# Substitutions in a minibinder against a DUF1801 domain-containing protein

The starting design is a helical minibinder of 79 residues, and its target is a DUF1801 domain-containing protein.

Target sequence: MTDPRVEEYLAGLADLDARVLPRVQEVRSIVAELAPEAVESFSYGLVGWKLRRKPLLYVGGFARHVGLYATPSGHEAFAAELSQYKQGKGSVQLPLDRDLPTDLVRRIVAFRVEQVAGG

Starting design: SLKEKVKKASEKLKEMAKEFMEDENGEDIIYALKDYLEDLKDLVGEKHAKEIQKVIENIESDPKKYLGELLKVIEKILQ

The predicted pose of the binder on its target:
């Protein structure tokens, strides 16, 4: 059962830069491919997923970037590759004036799936 | 309009701040709140932008205190 707040949130992204919605949708597609059993919901103002009832990751759209939130340990695992972006311990800003780093996003999602499934 | 954008963003941020305060996992995702605050800061006047910046600078080190401060700032913006 899909959380209806996700679709409402996605519709609201049309109010932002036109590049935001497609990139959020691309992240959603990656998660659906790599974690088909993950439950998608709307939490903390973001699109989020749980796998085996554990938080997997979140994504959101902002005025000038897409935010990815893959937990502190997920971000630490990719610290070198994420160092080119503005980030915190559990967040990274993927700016709209650069291409979405799709391969990196895929590897982060795959890593998180392994962490959650292996734990 | 800008006024409508500020109101909409502020009301959304108010709901999220309450979720961050009440959820045991909120500290793990507190960084998303900073992203929302940066966007709001760009929409509001200089006085409120300075108040928001102070929350951005301190929210990670003292989440409980600065979530409370944020709610006070939001109430002023929504007046």
């Amino acid at each position: 059962m899909t959380d209806p707040r996700v679709e409402e949130y996605l519709a609201g992204l049309a109010d932002l830069d036109a590049r935001v919605l497609p990139r959020v949708q691309e992240v959603r597609s990656i998660v659906a491919e790599l974690a088909p059993e993950a439950v998608e919901s709307f939490s903390y103002g973001l699109v989020g997923w749980k796998l085996r009832r554990k938080p997997l990751l979140y994504v959101g759209g902002f005025a000038r970037h897409v935010g990815l939130y893959a937990t502190p340990s997920g971000h630490e695992a990719f610290a070198a590759e994420l160092s080119q972006y503005k980030q915190g311990k559990g967040s990274v800003q993927l700016p709209l004036d650069r291409d979405l780093p799709t391969d990196l996003v895929r590897r982060i999602v795959a890593f998180r799936v392994e962490q959650v499934a292996g734990g | 309009s800008l006024k409508e954008k500020v109101k909409k963003a502020s009301e959304k941020l108010k709901e999220m701040a309450k979720e961050f305060m009440e959820d045991e996992n909120g500290e793990d995702i507190i960084y998303a709140l900073k992203d929302y605050l940066e966007d709001l800061k760009d929409l509001v006047g200089e006085k409120h932008a300075k108040e928001i910046q102070k929350v951005i600078e301190n929210i990670e080190s003292d989440p409980k205190k600065y979530l409370g401060e944020l709610l006070k700032v939001i109430e002023k913006i929504l007046q």

The binder's first helix lies against the target loop carrying Tyr44 and Gly45. Its second helix crosses the target's strand residues Leu46, Tyr58, His65, Tyr69 and Gln93 and reaches the neighbouring loops. All structures and outcomes here come from computation, not measurement.

Each step is compared with the reference, the best design so far. Substituted residues always belong to the binder.

## Step 1

Q: Glu19 hydrogen-bonds to the backbone of target Tyr44, Ala32 touches target Leu46 and Tyr69, and Asp39 hydrogen-bonds to the backbone of target Ala63. Does predicted binding rise after Glu19Met, Ala32Val and Asp39Ala?

A: No, it falls sharply, and the starting design remains the reference. Val32 keeps the same partners, but Met19 only grazes Tyr44 and Ala39 has no lasting contact. Losing the backbone hydrogen bonds probably hurts, though the substitutions are not tested separately.

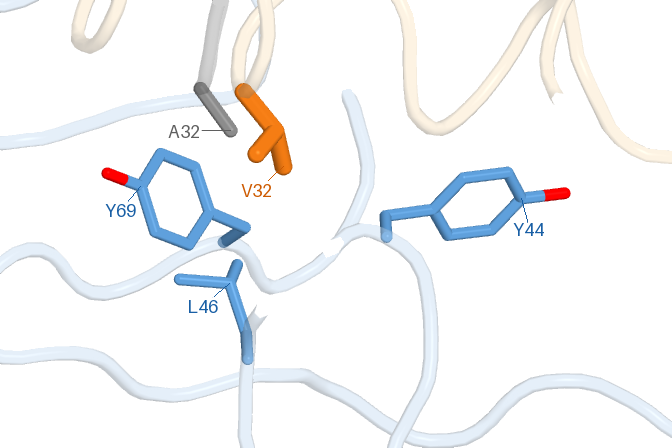
Ala32Val near target Tyr44, Leu46 and Tyr69, with the old side chain gray, the new one orange and target residues blue. Only one of the repeated predictions is pictured each time, with dashes for its possible hydrogen bonds; the discussion ignores those that don't recur across predictions.

## Step 2

Q: Asn25, in a binder loop, just brushes target Tyr44. Might the Asn25Phe variant be expected to bind more poorly?

A: No; binding should be similar, and the reference stands. The phenylalanine also only skims Tyr44, so the added ring seems to find little to rest on.

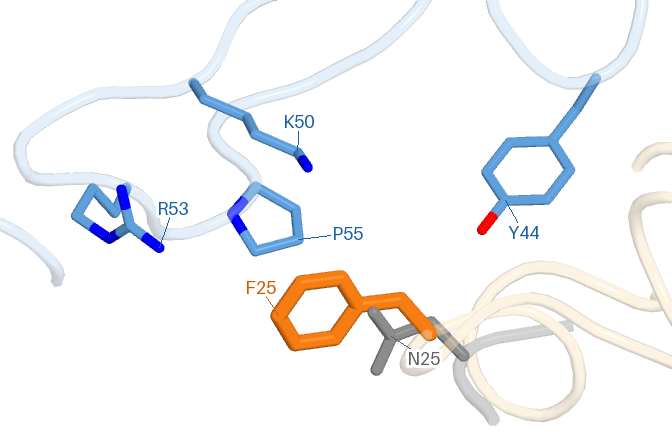
Asn25Phe with target Tyr44, Lys50, Arg53 and Pro55.

## Step 3

Q: Asp35 lies against target Phe62 and His65 and hydrogen-bonds to Tyr69 and Gln93. How does predicted binding shift, if at all, with Asp35Glu?

A: It shifts far downward, so Asp35 stays. Glu35 keeps those hydrogen bonds and adds one to His65, but binder Glu38 loses its links to target Lys86 and Gln93, and binder Lys8 loses its salt bridge to target Asp15. With the charge unchanged, the extra length probably disturbs a closely fitted polar network.

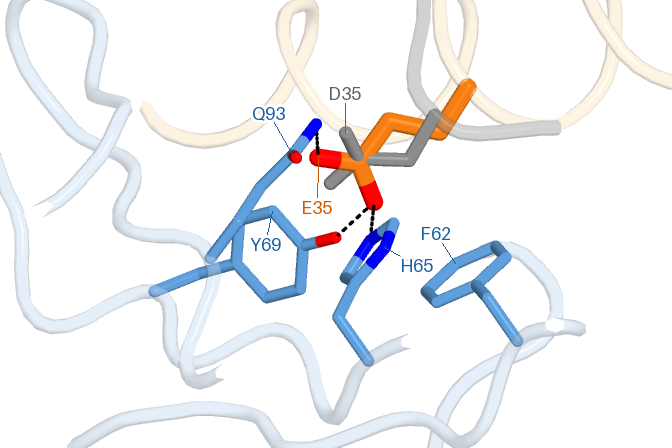
Asp35Glu among target Phe62, His65, Tyr69 and Gln93.

## Step 4

Q: Ile56, Asp62 and Leu71 make no lasting contact with the target. Does predicted binding rise after Ile56Pro, Asp62Asn and Leu71Glu?

A: No, it falls, and the set is dropped. The new residues also stay clear of the target. Proline interrupts a helix's backbone hydrogen bonding, and glutamate is a poor stand-in for a hydrophobic leucine, so the cost may arise within the binder's own fold.

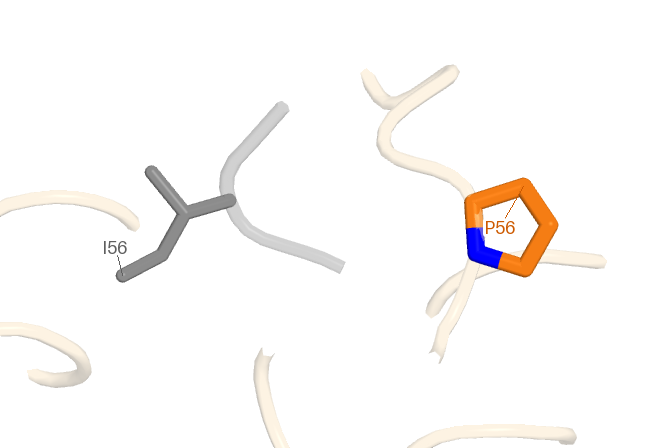
Ile56Pro, with the old binder laid onto the new pose and no target residue close enough to draw.

## Step 5

Q: Met16 rests on target Tyr44 and Gly45. Might Met16His be expected to weaken binding?

A: No; binding should be similar, and Met16 stays. Histidine covers the same residues, which suggests that this spot can accept a more polar side chain of comparable size.

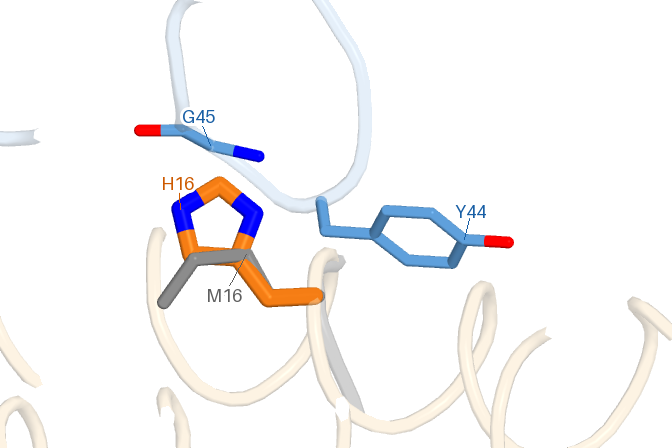
Met16His beside target Tyr44 and Gly45.

## Step 6

Q: Asp23 touches and hydrogen-bonds to target Tyr44, Gly26 grazes it, and Asp28 has no steady partner. How does predicted binding shift with Asp23Gly, Gly26Ala and Asp28Trp?

A: It shifts upward, and this variant becomes the reference. Gly23 and Ala26 make no lasting contact, but Trp28 settles against target Tyr58, Tyr69, Thr71, Pro72 and Gly90. Burying a broad ring on this partly aromatic patch plausibly outweighs the lost hydrogen bond. Alanine may also steady the second helix, so the credit belongs to the set.

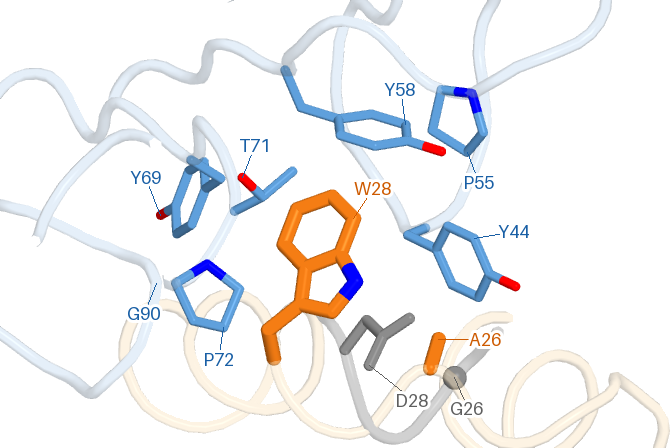
Asp28Trp and Gly26Ala with target Tyr44, Tyr58, Tyr69, Thr71, Pro72 and Gly90.

## Step 7

Q: Glu51, in the third helix, lies away from the target. Does predicted binding rise after Glu51Lys?

A: No, it stays flat, and the reference is unchanged. Lys51 is likewise out of contact, which probably explains why reversing the charge matters so little.

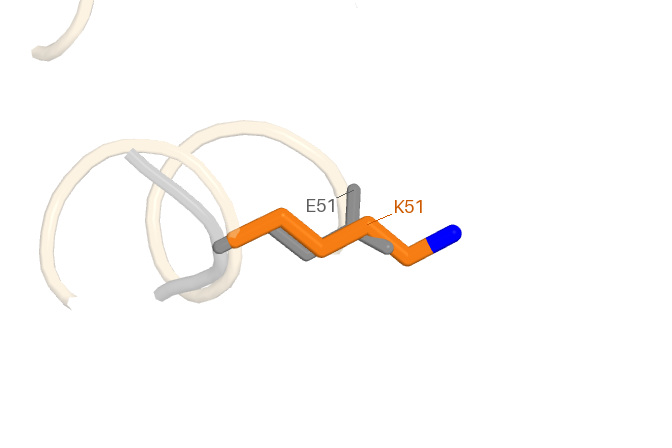
Glu51Lys, with no target residue near enough to draw.

## Step 8

Q: Lys12 brushes target Tyr9, Met16 covers target Tyr44 and Gly45, and Gly23 has no steady partner. Might Lys12Arg, Met16Gln and Gly23Asn together be expected to weaken binding?

A: No; binding should be similar, and the set is not kept. Arg12 reaches target Phe42, Gln16 gives up Gly45 but hydrogen-bonds to the Tyr44 backbone, and Asn23 also bonds to Tyr44. The gains may be offset by the cost of taking polar groups out of water.

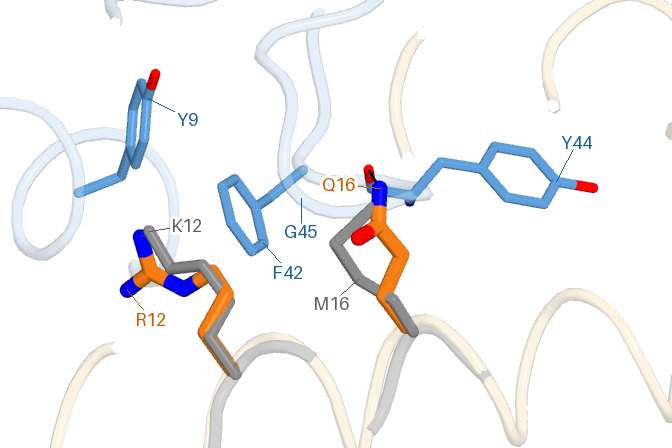
Met16Gln and Lys12Arg with target Tyr9, Phe42, Tyr44 and Gly45.

## Step 9

Q: Glu19 and Asp39 bond to the target backbone at Tyr44 and Ala63, respectively, and Asp42 forms a salt bridge with target Arg64. How does predicted binding shift with Glu19Arg, Asp39Tyr and Asp42Thr?

A: It shifts steeply downward, and the reference holds. The variant cannot be placed reliably on the target, so its contacts are unknown. Removing all these acidic anchors while adding bulk at 19 and 39 is a plausible cause.

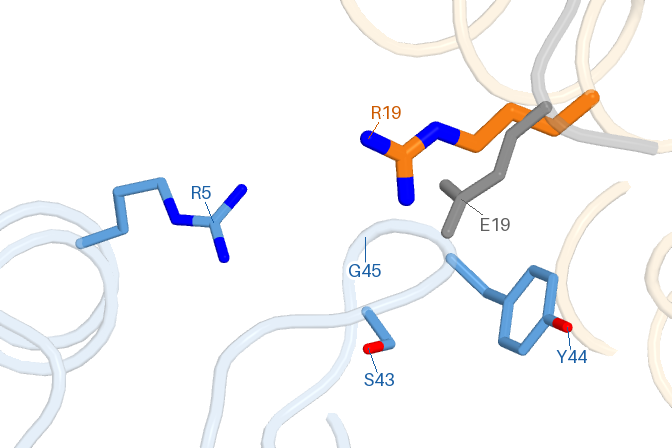
Glu19Arg with target Arg5, Ser43, Tyr44 and Gly45.

## Step 10

Q: Glu57, in the third helix, has no steady target partner. Does predicted binding rise after Glu57Asp?

A: No, it stays flat, and Glu57 remains. The shorter acid is also off the interface, where side-chain length seems less critical than at position 35.

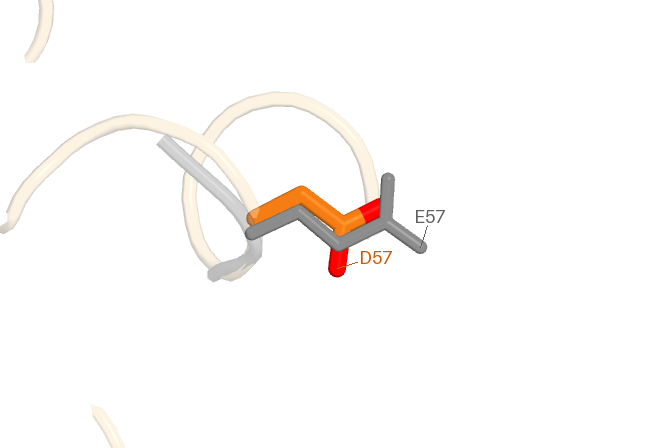
Glu57Asp, with no target residue within drawing range.

## Step 11

Q: Tyr36 lies on target Gly45 and Phe62 and hydrogen-bonds to the Gly45 backbone. Might Tyr36Lys be expected to bind more poorly?

A: No; binding should be similar, and Tyr36 stays. Lys36 still leans on Phe62 and bonds instead to the backbone of target Gly61. Its long hydrocarbon stem and hydrogen-donating tip appear to do much the same job as tyrosine.

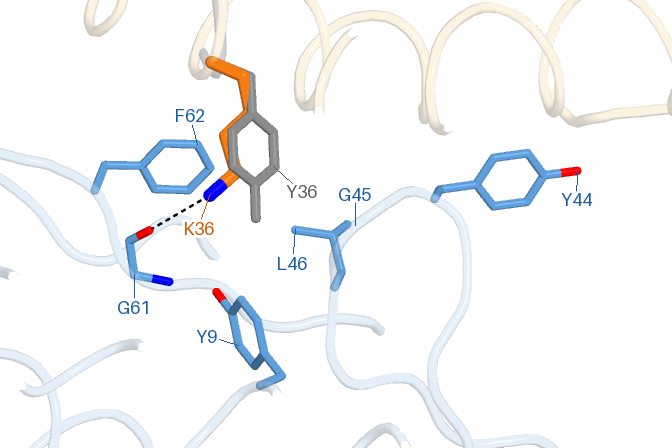
Tyr36Lys with target Gly45, Gly61 and Phe62.

## Step 12

Q: Met16 touches target Tyr44 and Gly45, Ala32 touches target Leu46 and Tyr69, and Lys72 is off the interface. How does predicted binding shift with Met16Lys, Ala32Val and Lys72Glu?

A: It shifts downward, and none is kept. Lys16 loses Tyr44, while Glu72 makes no contact. Val32 keeps its partners, but binder Ile29 slips off target Leu46, as in step 1, and binder Tyr36 no longer lies on Gly45. Branched valine may crowd its neighbours, though the charge at 16 could also be responsible.

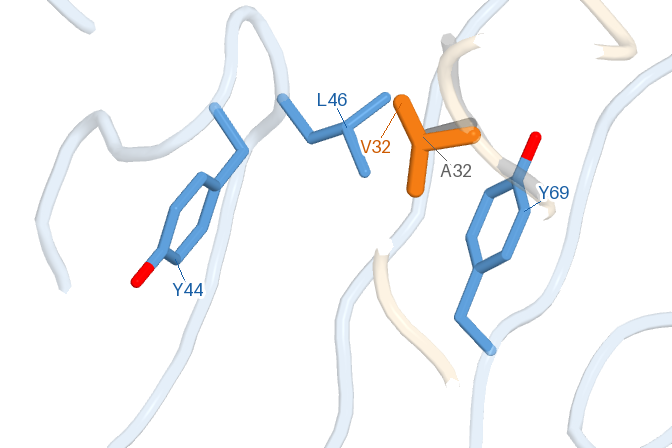
Ala32Val against target Tyr44, Leu46 and Tyr69.

## Step 13

Q: Phe20 rests on target Tyr44, Tyr31 on target Gly88, Lys89 and Ser91, and Ala32 on target Leu46 and Tyr69. Does predicted binding rise after Phe20Trp, Tyr31Glu and Ala32Met?

A: No, it falls, and the reference stands. Trp20 loses Tyr44, Glu31 keeps the same partners, and Met32 spreads to Tyr44 and Tyr58. Nearby, binder Trp28 trades target Pro72 for Ala70. The added bulk may unsettle the fit, but no single substitution can be blamed.

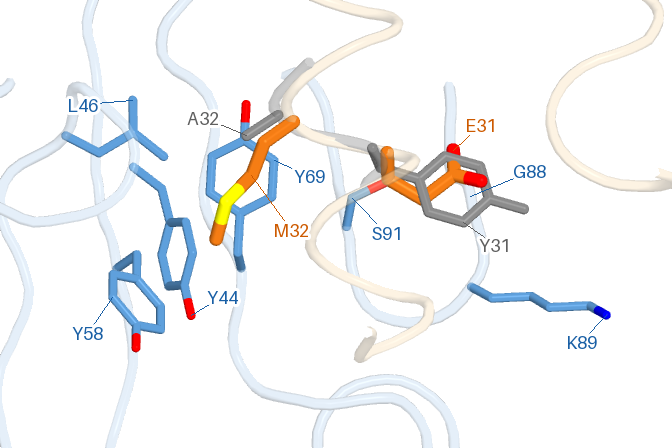
Tyr31Glu and Ala32Met with target Tyr44, Leu46, Tyr58, Tyr69, Gly88, Lys89 and Ser91.

## Step 14

Q: Glu19 touches target Ser43 and bonds to the Tyr44 backbone, Phe20 rests on Tyr44, and Ile29 meets target Tyr44, Leu46, Tyr58 and Tyr69. Might Glu19Gln, Phe20Ile and Ile29Leu together be expected to weaken binding?

A: No; this variant should bind better, and it becomes the reference. Gln19 keeps the backbone bond, Ile20 stays on Tyr44, and Leu29 touches only Tyr44 and Tyr58. Binder Ala26 now joins them on Tyr44. The set may fit more snugly around that ring, with neutral glutamine easier to bury than glutamate.

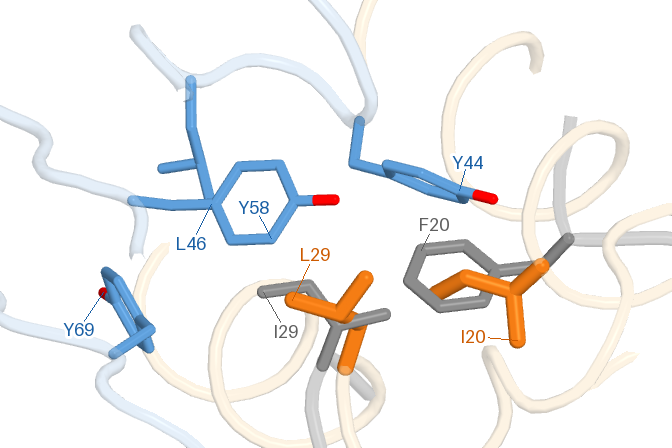
Ile29Leu and Phe20Ile with target Tyr44, Leu46, Tyr58 and Tyr69.

## Step 15

Q: Ile20 sits against target Tyr44. How does predicted binding shift, if at all, with Ile20Val?

A: It shifts downward, so Ile20 stays. Valine still touches Tyr44, and the contacts alone do not explain the drop. Being a carbon shorter, it may cover the ring less fully.

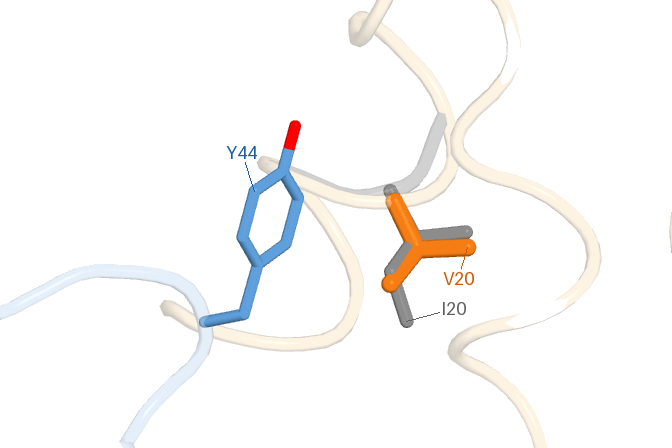
Ile20Val next to target Tyr44.

## Step 16

Q: Lys12 makes only glancing contact with target Tyr9. Does predicted binding rise after Lys12Arg alone?

A: Yes, it rises, and this variant becomes the reference. Arg12 lies against target Phe42 and Gly45, where its flat guanidinium group probably offers more surface than lysine's tip. In step 8 it reached only Phe42, and the different neighbours there may have masked its benefit.

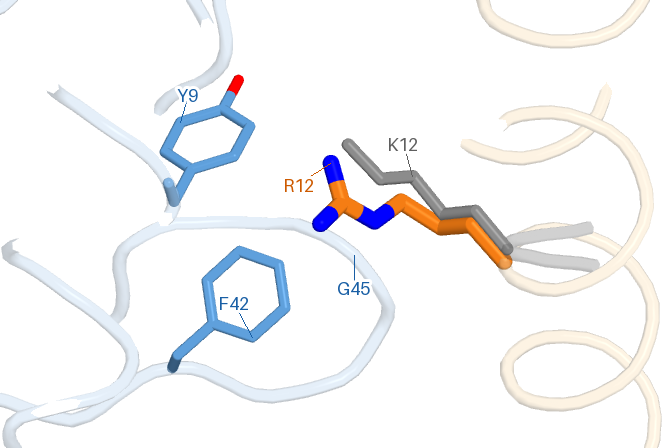
Lys12Arg with target Tyr9, Phe42 and Gly45.

## Step 17

Q: Met16 covers target Tyr44 and Gly45, Trp28 spans target Tyr58, Tyr69, Thr71, Pro72 and Gly90, and Asp42 pairs with target Arg64. Might Met16Leu, Trp28Leu and Asp42Trp together be expected to weaken binding?

A: Yes, much poorer binding is expected, and the reference holds. Leu16 loses Gly45. Leu28 gains Tyr44 but leaves Thr71, Pro72 and Gly90, and Trp42 touches Arg64 without a salt bridge. Binder Gln19 loses its backbone bond, while Ile20 and Ala26 come off Tyr44. These losses probably add up.

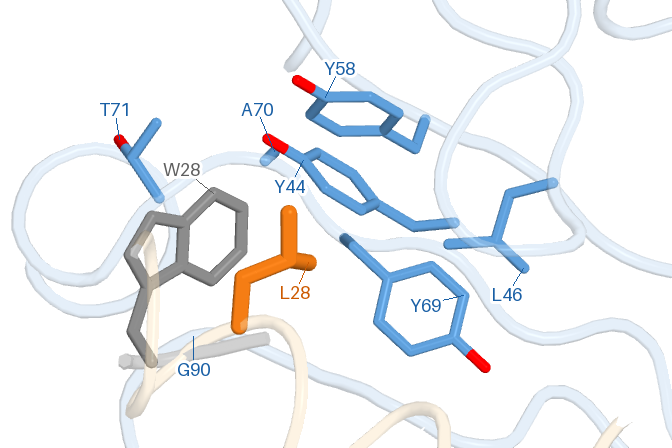
Trp28Leu with target Tyr44, Tyr58, Tyr69, Thr71 and Gly90.

## What this target wants from a binder

The best design comes from step 16 and carries Lys12Arg, Glu19Gln, Phe20Ile, Asp23Gly, Gly26Ala, Asp28Trp and Ile29Leu. It is predicted to bind far better than the starting design, with a confidently modelled interface.

Final design: SLKEKVKKASERLKEMAKQIMEGENAEWLIYALKDYLEDLKDLVGEKHAKEIQKVIENIESDPKKYLGELLKVIEKILQ

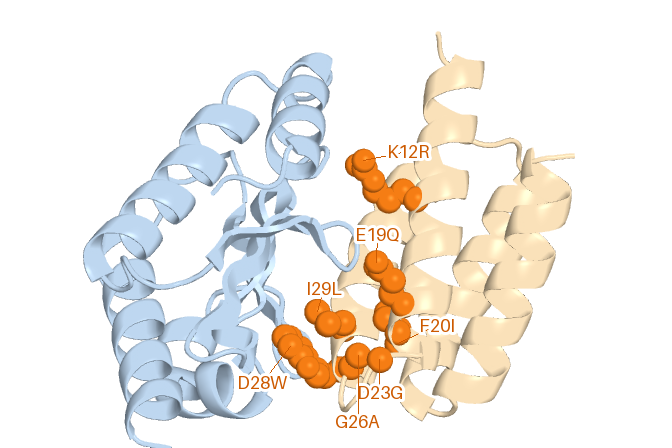
The final complex, with the target pale blue, the binder pale orange and the side chains that differ from the start as orange spheres.

The predictions favor a close wrap around target Tyr44, made from binder Met16, Ile20, Ala26 and Leu29, with Gln19 bonding to its backbone. Arginine at 12 extends the interface to target Phe42 and is the only gain traced to a single substitution. Along the second helix they favor a large aromatic at 28, reaching from target Tyr58 and Tyr69 to Pro72, and a small residue at 32, though both rest on combined substitutions.

Further along, the favored side chains are acidic: Asp35 for target Tyr69 and Gln93, Glu38 for Lys86, Asp39 for the Ala63 backbone and Asp42 for Arg64. There is some latitude at 16 and 36, where histidine and lysine, respectively, are tolerated, and more apparently at 25, 51 and 57.

The predictions argue against lengthening Asp35 or shortening Ile20. Less certainly, they also disfavor enlarging Ala32, shrinking Trp28, removing the acids at 39 and 42, and placing proline or charge at the hydrophobic positions of the supporting helices.